The target is a DUF6630 domain-containing protein from Streptococcus.

Target sequence: MRTSEIYLEIAPLLTSNQEILESLKVCFETPQTYFQEHADRYDERCIDAEDDEARLQWIGLADELLESGSFVELDWNTEKEDFLYELESLVVKYKLPLQEEWFKEDGDIPLWAQTLDQEWESRGFCLAAMDIDSDSYVLFPCQVRDLSSLITLSQKVNQRFDYAKNM

Starting minibinder sequence: GVEFAALLGAGSTRAIFKVLYKALKEELPGVSSADISRAVREAHKEAAREAKNSEEYVKYLEIYYNKYLELLKQ

In silico complex, binder last:
């Protein structure tokens, strides 16, 4: 299966927005064209046109979903208050509970994600992460069955989706 | 070059990444942007692995900075 075909299976699991899916089709099939159209996004990450096409495709996917508000990106050492603040809009979207008292102050994102996975188990949801090989976590609420597919598909393109607790 | 104090003042890990990336680009003009970016990302990962919480943030910065100094010596 061609790399672009695998990405075209991944993207619909993450968004139903047709404008985003059309933009991502350009990213996956013609990443240099996508780079020229979105150079500011790549510049923010110190990525230029000479970078590996696989990185252009993977980062383009992340940034489309970050720009649309489907993902959040947090520094590896983010504190509890900021973690909860950034997750609030996402959990409202999926009608998932989020309570401050569940979480230890001196924890970290993987530990807090483990708590969310336990609290959301009965609803079939978890906190997922997209590994962009950076100093941050890219996080999103995800149905467990969808994350299973995302993990398998991302491995086929030598990239990583996983449970946030495993990051 | 970059001094350690610049990392302490950066305000975010992305800002640290950019500072170190730019310094290495200037000092190692024969190395590709992709290789520099990869090297700085690997330095972050080693530092984060060794210093796992906010109480160890200065240790994280020290390890990250030492890896930057190693990269300068190539």
């Amino acid at each position: 299966m061609r790399t672009s075909e695998i990405y075209l299976e991944i993207a619909p699991l993450l968004t139903s927005n047709q404008e985003i899916l059309e933009s991502l089709k350009v990213c996956f099939e013609t990443p240099q064209t996508y780079f020229q159209e979105h150079a500011d996004r790549y510049d923010e990450r110190c990525i230029d046109a000479e970078d590996d096409e696989a990185r252009l495709q993977w980062i383009g996917l992340a940034d489309e979903l970050l720009e649309s508000g489907s993902f959040v990106e947090l520094d590896w050492n983010t504190e509890k208050e900021d973690f909860l603040y950034e997750l609030e809009s996402l959990v409202v979207k999926y009608k998932l509970p989020l309570q401050e008292e569940w979480f230890k102050e001196d924890g970290d994102i993987p530990l807090w994600a483990q708590t969310l996975d336990q609290e959301w188990e009965s609803r079939g949801f978890c906190l997922a992460a997209m590994d962009i090989d950076s100093d941050s976590y890219v996080l999103f609420p995800c149905q467990v069955r969808d994350l299973s597919s995302l993990i398998t598909l991302s491995q086929k393109v030598n990239q990583r989706f996983d449970y946030a607790k495993n990051m | 070059g970059v001094e350690f104090a610049a990392l302490l003042g950066a305000g975010s890990t992305r800002a640290i990444f950019k500072v170190l990336y730019k310094a290495l680009k200037e000092e190692l003009p024969g190395v590709s942007s992709a290789d520099i970016s990869r090297a700085v990302r690997e330095a972050h990962k080693e530092a984060a692995r060794e210093a796992k919480n906010s109480e160890e943030y200065v240790k994280y910065l020290e390890i990250y900075y030492n890896k930057y100094l190693e990269l300068l010596k190539q």

All structures and outcomes described here are computed predictions, and none has been measured in an experiment.

Round 1 tries S33L, in binder helix 3, and predicted affinity decreases. Ser33 hydrogen bonds to Asp48 in a target loop. Leucine still rests against that aspartate, but offers only hydrocarbon to a carboxylate that probably prefers a hydroxyl. Binder Arg14 also loses its backbone hydrogen bond to target Asp135. The starting design remains the incumbent, the best design so far.

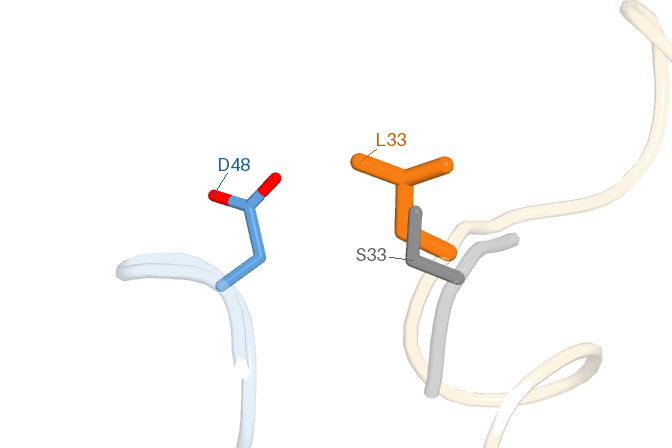
S33L beside target Asp48, with the old side chain in gray, the new one in orange and target residues in blue. Here and below, any dashes link polar atoms that lie close in one sampled model; a bond that most other predictions lack is treated as absent in the text.

Round 2 makes Y21N, in helix 2, which is expected to reduce affinity sharply. Binder Tyr21 lies against target Cys46, and with asparagine there the model cannot place the binder reliably. A short polar amide is probably a poor substitute for a broad ring against sulfur. The change is dropped.

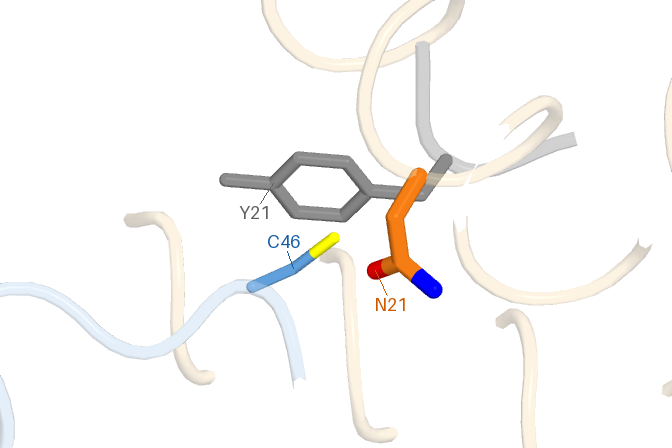
Y21N with target Cys46.

In round 3, A48T in helix 3 leaves predicted affinity about the same. Alanine and threonine both lean on target Trp76, so there seems to be room for a slightly larger side chain but no reward for it. The incumbent keeps Ala48.

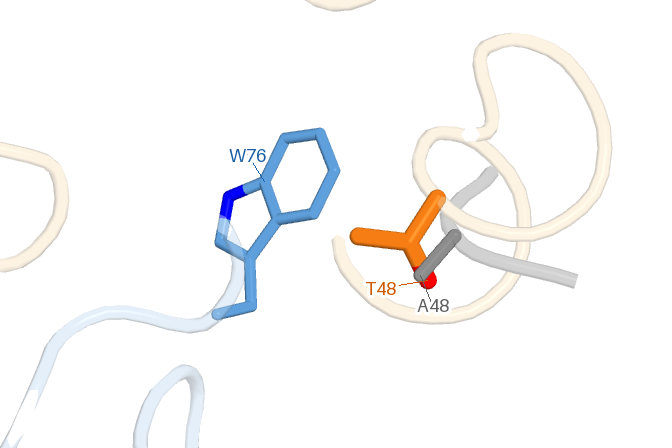
A48T next to target Trp76.

Round 4 tests Y21K, and the calculation strongly disfavors it. Without the ring that covered target Cys46, there is again no dependable binding mode. Lysine might seem suited to so acidic a target, but a flexible charged chain apparently cannot do the tyrosine's job. Binder Tyr21 stays.

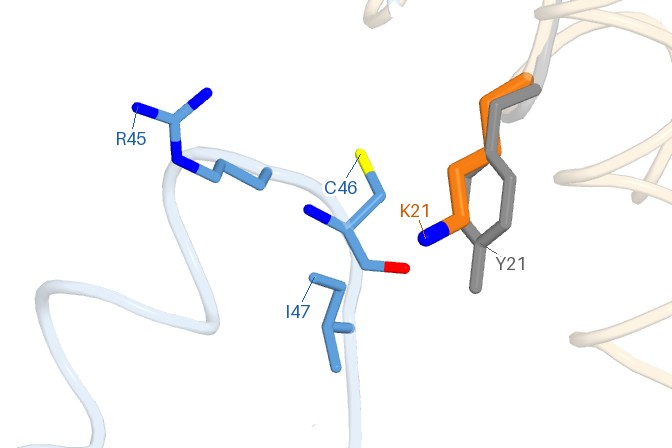
Y21K laid onto the earlier design's pose, with target Arg45, Cys46 and Ile47.

Round 5 tries Y21L, which is predicted to be very harmful and is discarded. Leucine also leaves the binder's placement uncertain, so there are no new contacts to interpret. The result suggests that hydrophobicity alone is not enough beside target Cys46, and that the tyrosine's reach or flat shape matters.

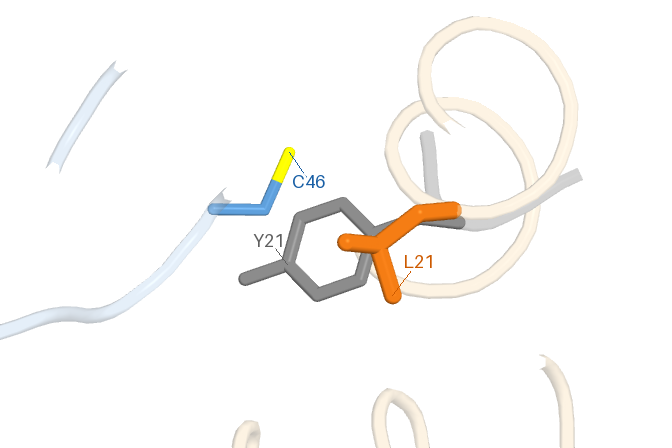
Y21L with target Cys46.

Round 6 combines F17Q in helix 2 with E42I in helix 3, and predicted affinity falls. Binder Gln17 keeps the phenylalanine's contact with target Cys46, while Ile42 removes a negative charge near target Asp133 and makes no lasting contact itself. Polar links appear, including a salt bridge from binder Lys18 to target Asp43, but binder Thr13 and His44 lose their packing against target Asp135 and Trp76, respectively. The losses may outweigh the gains, though neither change can be blamed alone. Both are dropped.

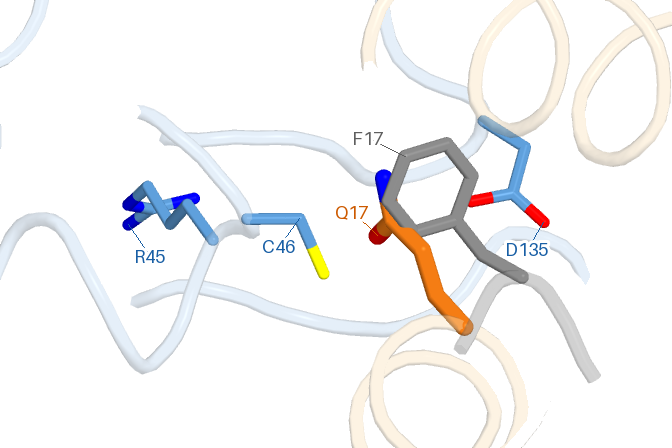
F17Q among target Arg45, Cys46 and Asp135.

Round 7 makes Y60W, in helix 4, which is disfavored by the calculation. Either ring sits against target Trp76, so the larger one finds no new partner. The only contact lost is the backbone hydrogen bond from binder Arg14 to target Asp135, a thin explanation by itself. The incumbent stands.

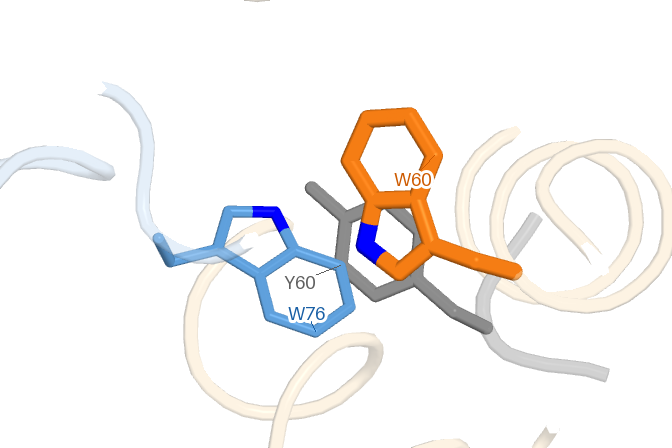
Y60W beside target Trp76.

Round 8 pairs I16V with F17K, both in helix 2, and predicted affinity increases greatly. Binder position 16 has no stable contact with the target before or after, and Lys17 only grazes target Cys46, where phenylalanine lay firmly. Binder Ser37 gains a hydrogen bond to the backbone of that cysteine, while binder Lys18 and Lys45 settle against target Glu44 and Asp133, respectively.

Binder His44 and Tyr60 lose contact with target Trp76, and the backbone bond from binder Arg14 to target Asp135 goes too, so these appear dispensable. Extra positive charge may suit the acidic site, but the effects of the two changes cannot be separated. Both enter the new incumbent.

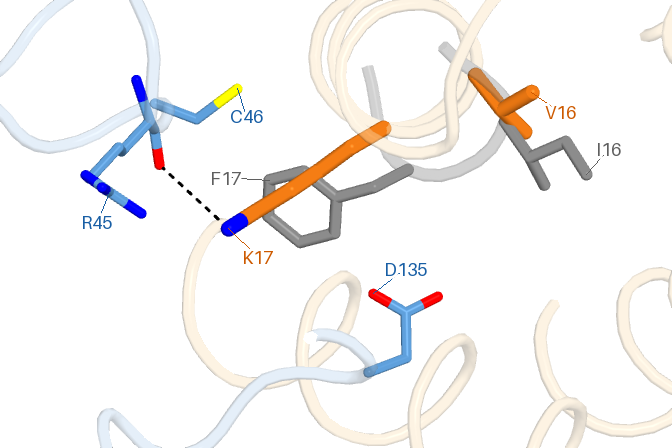
F17K and I16V with target Arg45, Cys46 and Asp135.

In round 9, E55K in helix 4 is expected to reduce affinity substantially. Neither side chain holds a contact with the target, so the effect is presumably indirect. Despite some gains elsewhere, binder Thr13 loses its backbone hydrogen bond to target Asp75 and its packing against target Asp75 and Asp135. Positive charge evidently does not help everywhere, and the binder keeps Glu55.

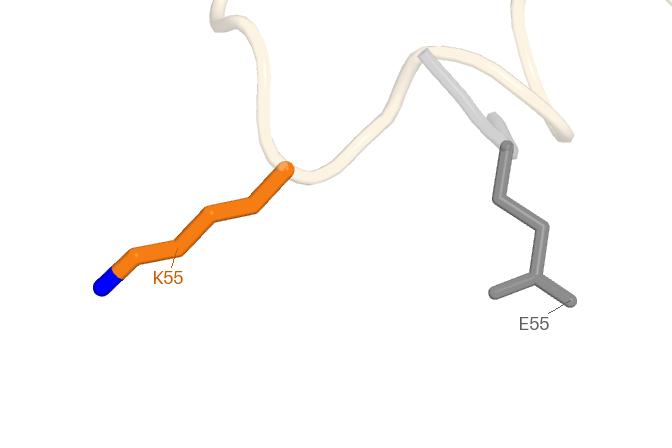
E55K with the old binder laid onto the new pose and no target residue near enough to draw.

Round 10 tests T13S, in helix 2, which is predicted to be harmless but no help. Serine retains the backbone hydrogen bond to target Asp75 and a hydrogen bond to target Asp135, while giving up threonine's other bond to Asp75 and its packing against both. A small hydroxyl side chain seems sufficient. The incumbent keeps Thr13.

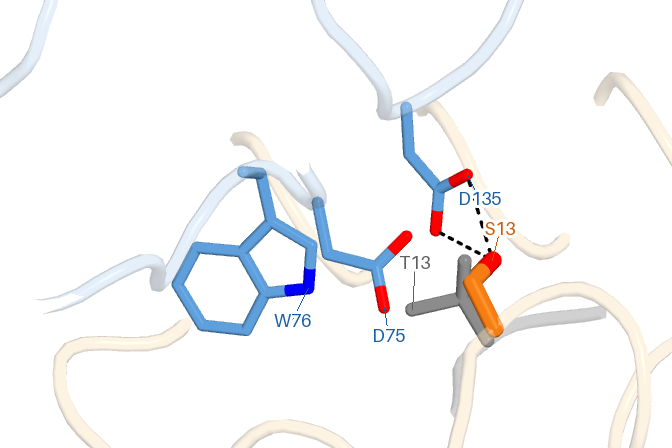
T13S with target Asp75, Trp76 and Asp135.

Round 11 makes V40L, in helix 3, and predicted affinity drops steeply. Neither residue engages the target consistently. Binder His44 and Tyr60 regain target Trp76, but binder Thr13 loses its backbone bond and packing with target Asp75, and binder Arg41 loses its hydrogen bond to the backbone of target Asp133. The bulkier leucine may shift the binder's helices and misalign these polar contacts. The change is rejected.

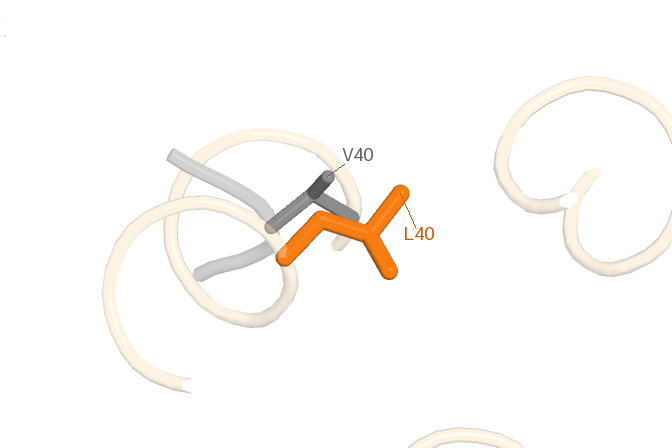
V40L, with no target residue close enough to show.

Round 12 introduces N53P, in the binder loop before helix 4, and is strongly disfavored. Asn53 only brushes target Trp76, yet with proline the model finds no trustworthy arrangement of the complex. Proline restricts the backbone and lacks an amide hydrogen, so a distorted loop is a likelier cause than the loss of that faint contact. The incumbent is unchanged.

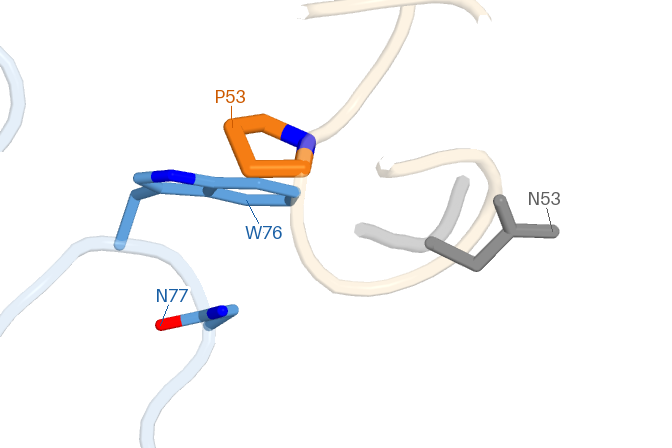
N53P laid onto the earlier design's pose, near target Trp76 and Asn77.

Round 13 tries H44Q, in helix 3, which is expected to enhance affinity. Glutamine lies against target Asp135 as histidine did. Binder Lys17 now rests on target Cys46, binder Lys18 gains a salt bridge to target Asp43, and binder Thr13 meets target Trp76. In exchange, Thr13 gives up its backbone bond to target Asp75 and its packing against Asp135, and binder Ala51 leaves Trp76. The flexible amide may let the interface settle more comfortably, though this mixed trade offers no clear cause. H44Q is carried forward.

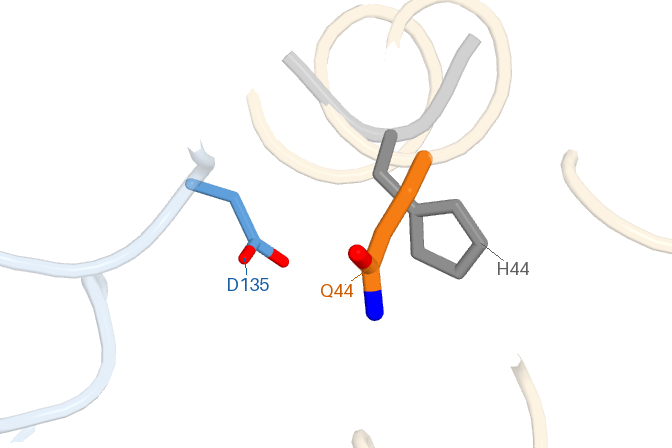
H44Q beside target Asp135.

Round 14 combines Y21A in helix 2 with R41V in helix 3, and the pair is predicted to be harmful. Binder Ala21 scarcely reaches target Cys46. Binder Val41 still touches target Asp133, but lacks the arginine's salt bridge to it and hydrogen bond to its backbone. Contact with target Arg55 goes as well, along with the like-charge pairing there. Either change could account for the decline, and neither is kept. The complex can still be modelled, so in this background the tyrosine is not essential for placing the binder.

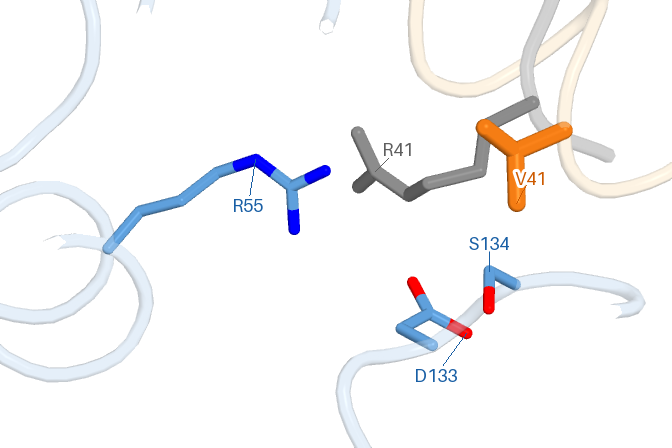
R41V with target Arg55, Asp133 and Ser134.

In round 15, K52R in the loop before helix 4 is predicted to be helpful. Lysine skims target Trp76 and Asn77, whereas arginine has no persistent partner on the target. Binder Thr13 recovers its backbone bond to target Asp75 and both bonds to and rests against target Asp135. Thr13's contact with Trp76, binder Ala48's backbone bond to Trp76 and binder Lys18's salt bridge to target Asp43 are lost. The benefit looks indirect, perhaps through better seating of Thr13. K52R joins the incumbent.

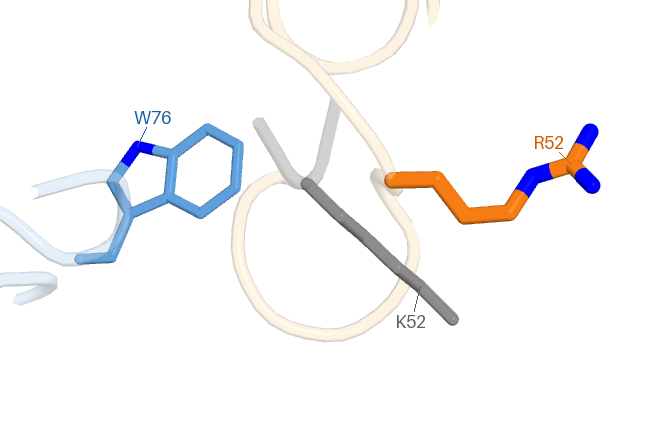
K52R near target Trp76.

Round 16 makes A34H in helix 3 and S54I in helix 4, and predicted affinity is essentially unchanged. Binder His34 keeps the alanine's contact with target Asp51 and adds a hydrogen bond to it. Binder Ile54 forfeits the serine's hydrogen bond to target Asn77 and makes only glancing contact with that residue and target Trp76. The gain and loss may cancel, or both may be minor. Neither change is adopted.

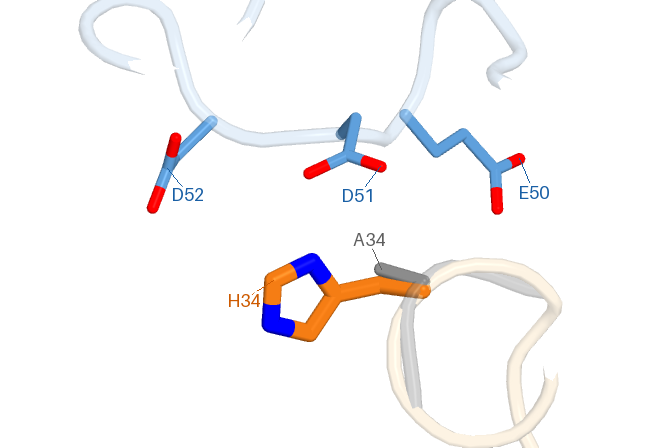
A34H with target Glu50, Asp51 and Asp52.

Round 17 tests K45Y, in helix 3, which is expected to reduce affinity. Binder Lys45 lies along target Asp133 and Ser134 and forms a salt bridge with the aspartate. Tyrosine only skirts target Ser134 and Asp135, and the missing charge pair probably explains the cost. The lysine is retained.

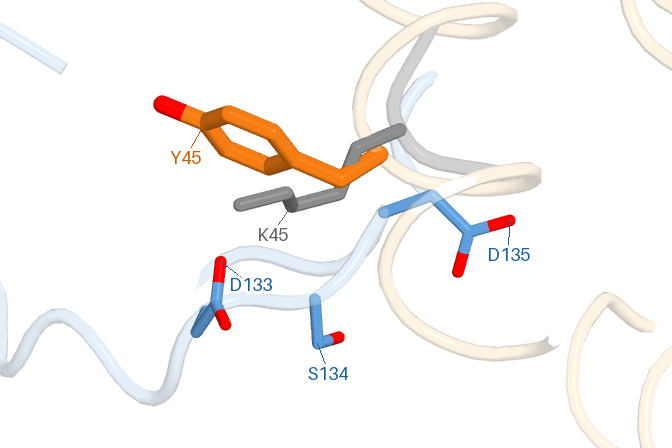
K45Y with target Asp133, Ser134 and Asp135.

The best design overall is the incumbent from round 15, which carries I16V, F17K, H44Q and K52R. The calculation favors it far above the starting design and models its interface with confidence.

Final sequence: GVEFAALLGAGSTRAVKKVLYKALKEELPGVSSADISRAVREAQKEAAREARNSEEYVKYLEIYYNKYLELLKQ

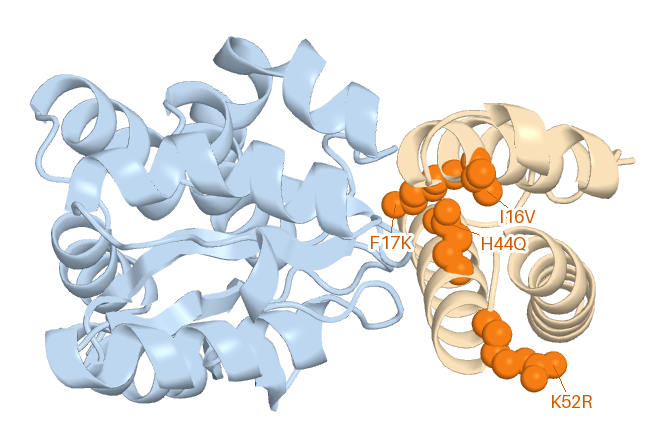
The whole final complex, with the target in pale blue, the binder in pale orange and side chains that differ from the start as orange spheres.

Against this target, the predictions favor a binder that meets acidic residues with well-placed positive charges and small hydroxyls. Binder Arg14 pairs with target Glu73, binder Lys18 with target Glu44, and binder Arg41 and Lys45 with target Asp133. Threonine or serine at binder position 13 serves target Asp75 and Asp135, while binder Ser33, Ser37 and Ser54 bond to target Asp48, the Cys46 backbone and Asn77, respectively. Tyrosine is the preferred residue at binder position 21, against target Cys46. Binder Lys17, favored together with Val16, also lies against that cysteine and bonds to the backbone of target Arg45. Glutamine is preferred to histidine at binder position 44, arginine to lysine at 52, and alanine or threonine at 48 suffices against target Trp76.

The predictions disfavor replacing binder Ser33 or Lys45 with side chains that lose their polar links, exchanging Tyr21 for the nonaromatic residues tried, or enlarging Tyr60 to tryptophan. They also call for care at binder positions with little or no target contact, since leucine at 40, proline at 53 and lysine at 55 each bring a large loss of predicted affinity.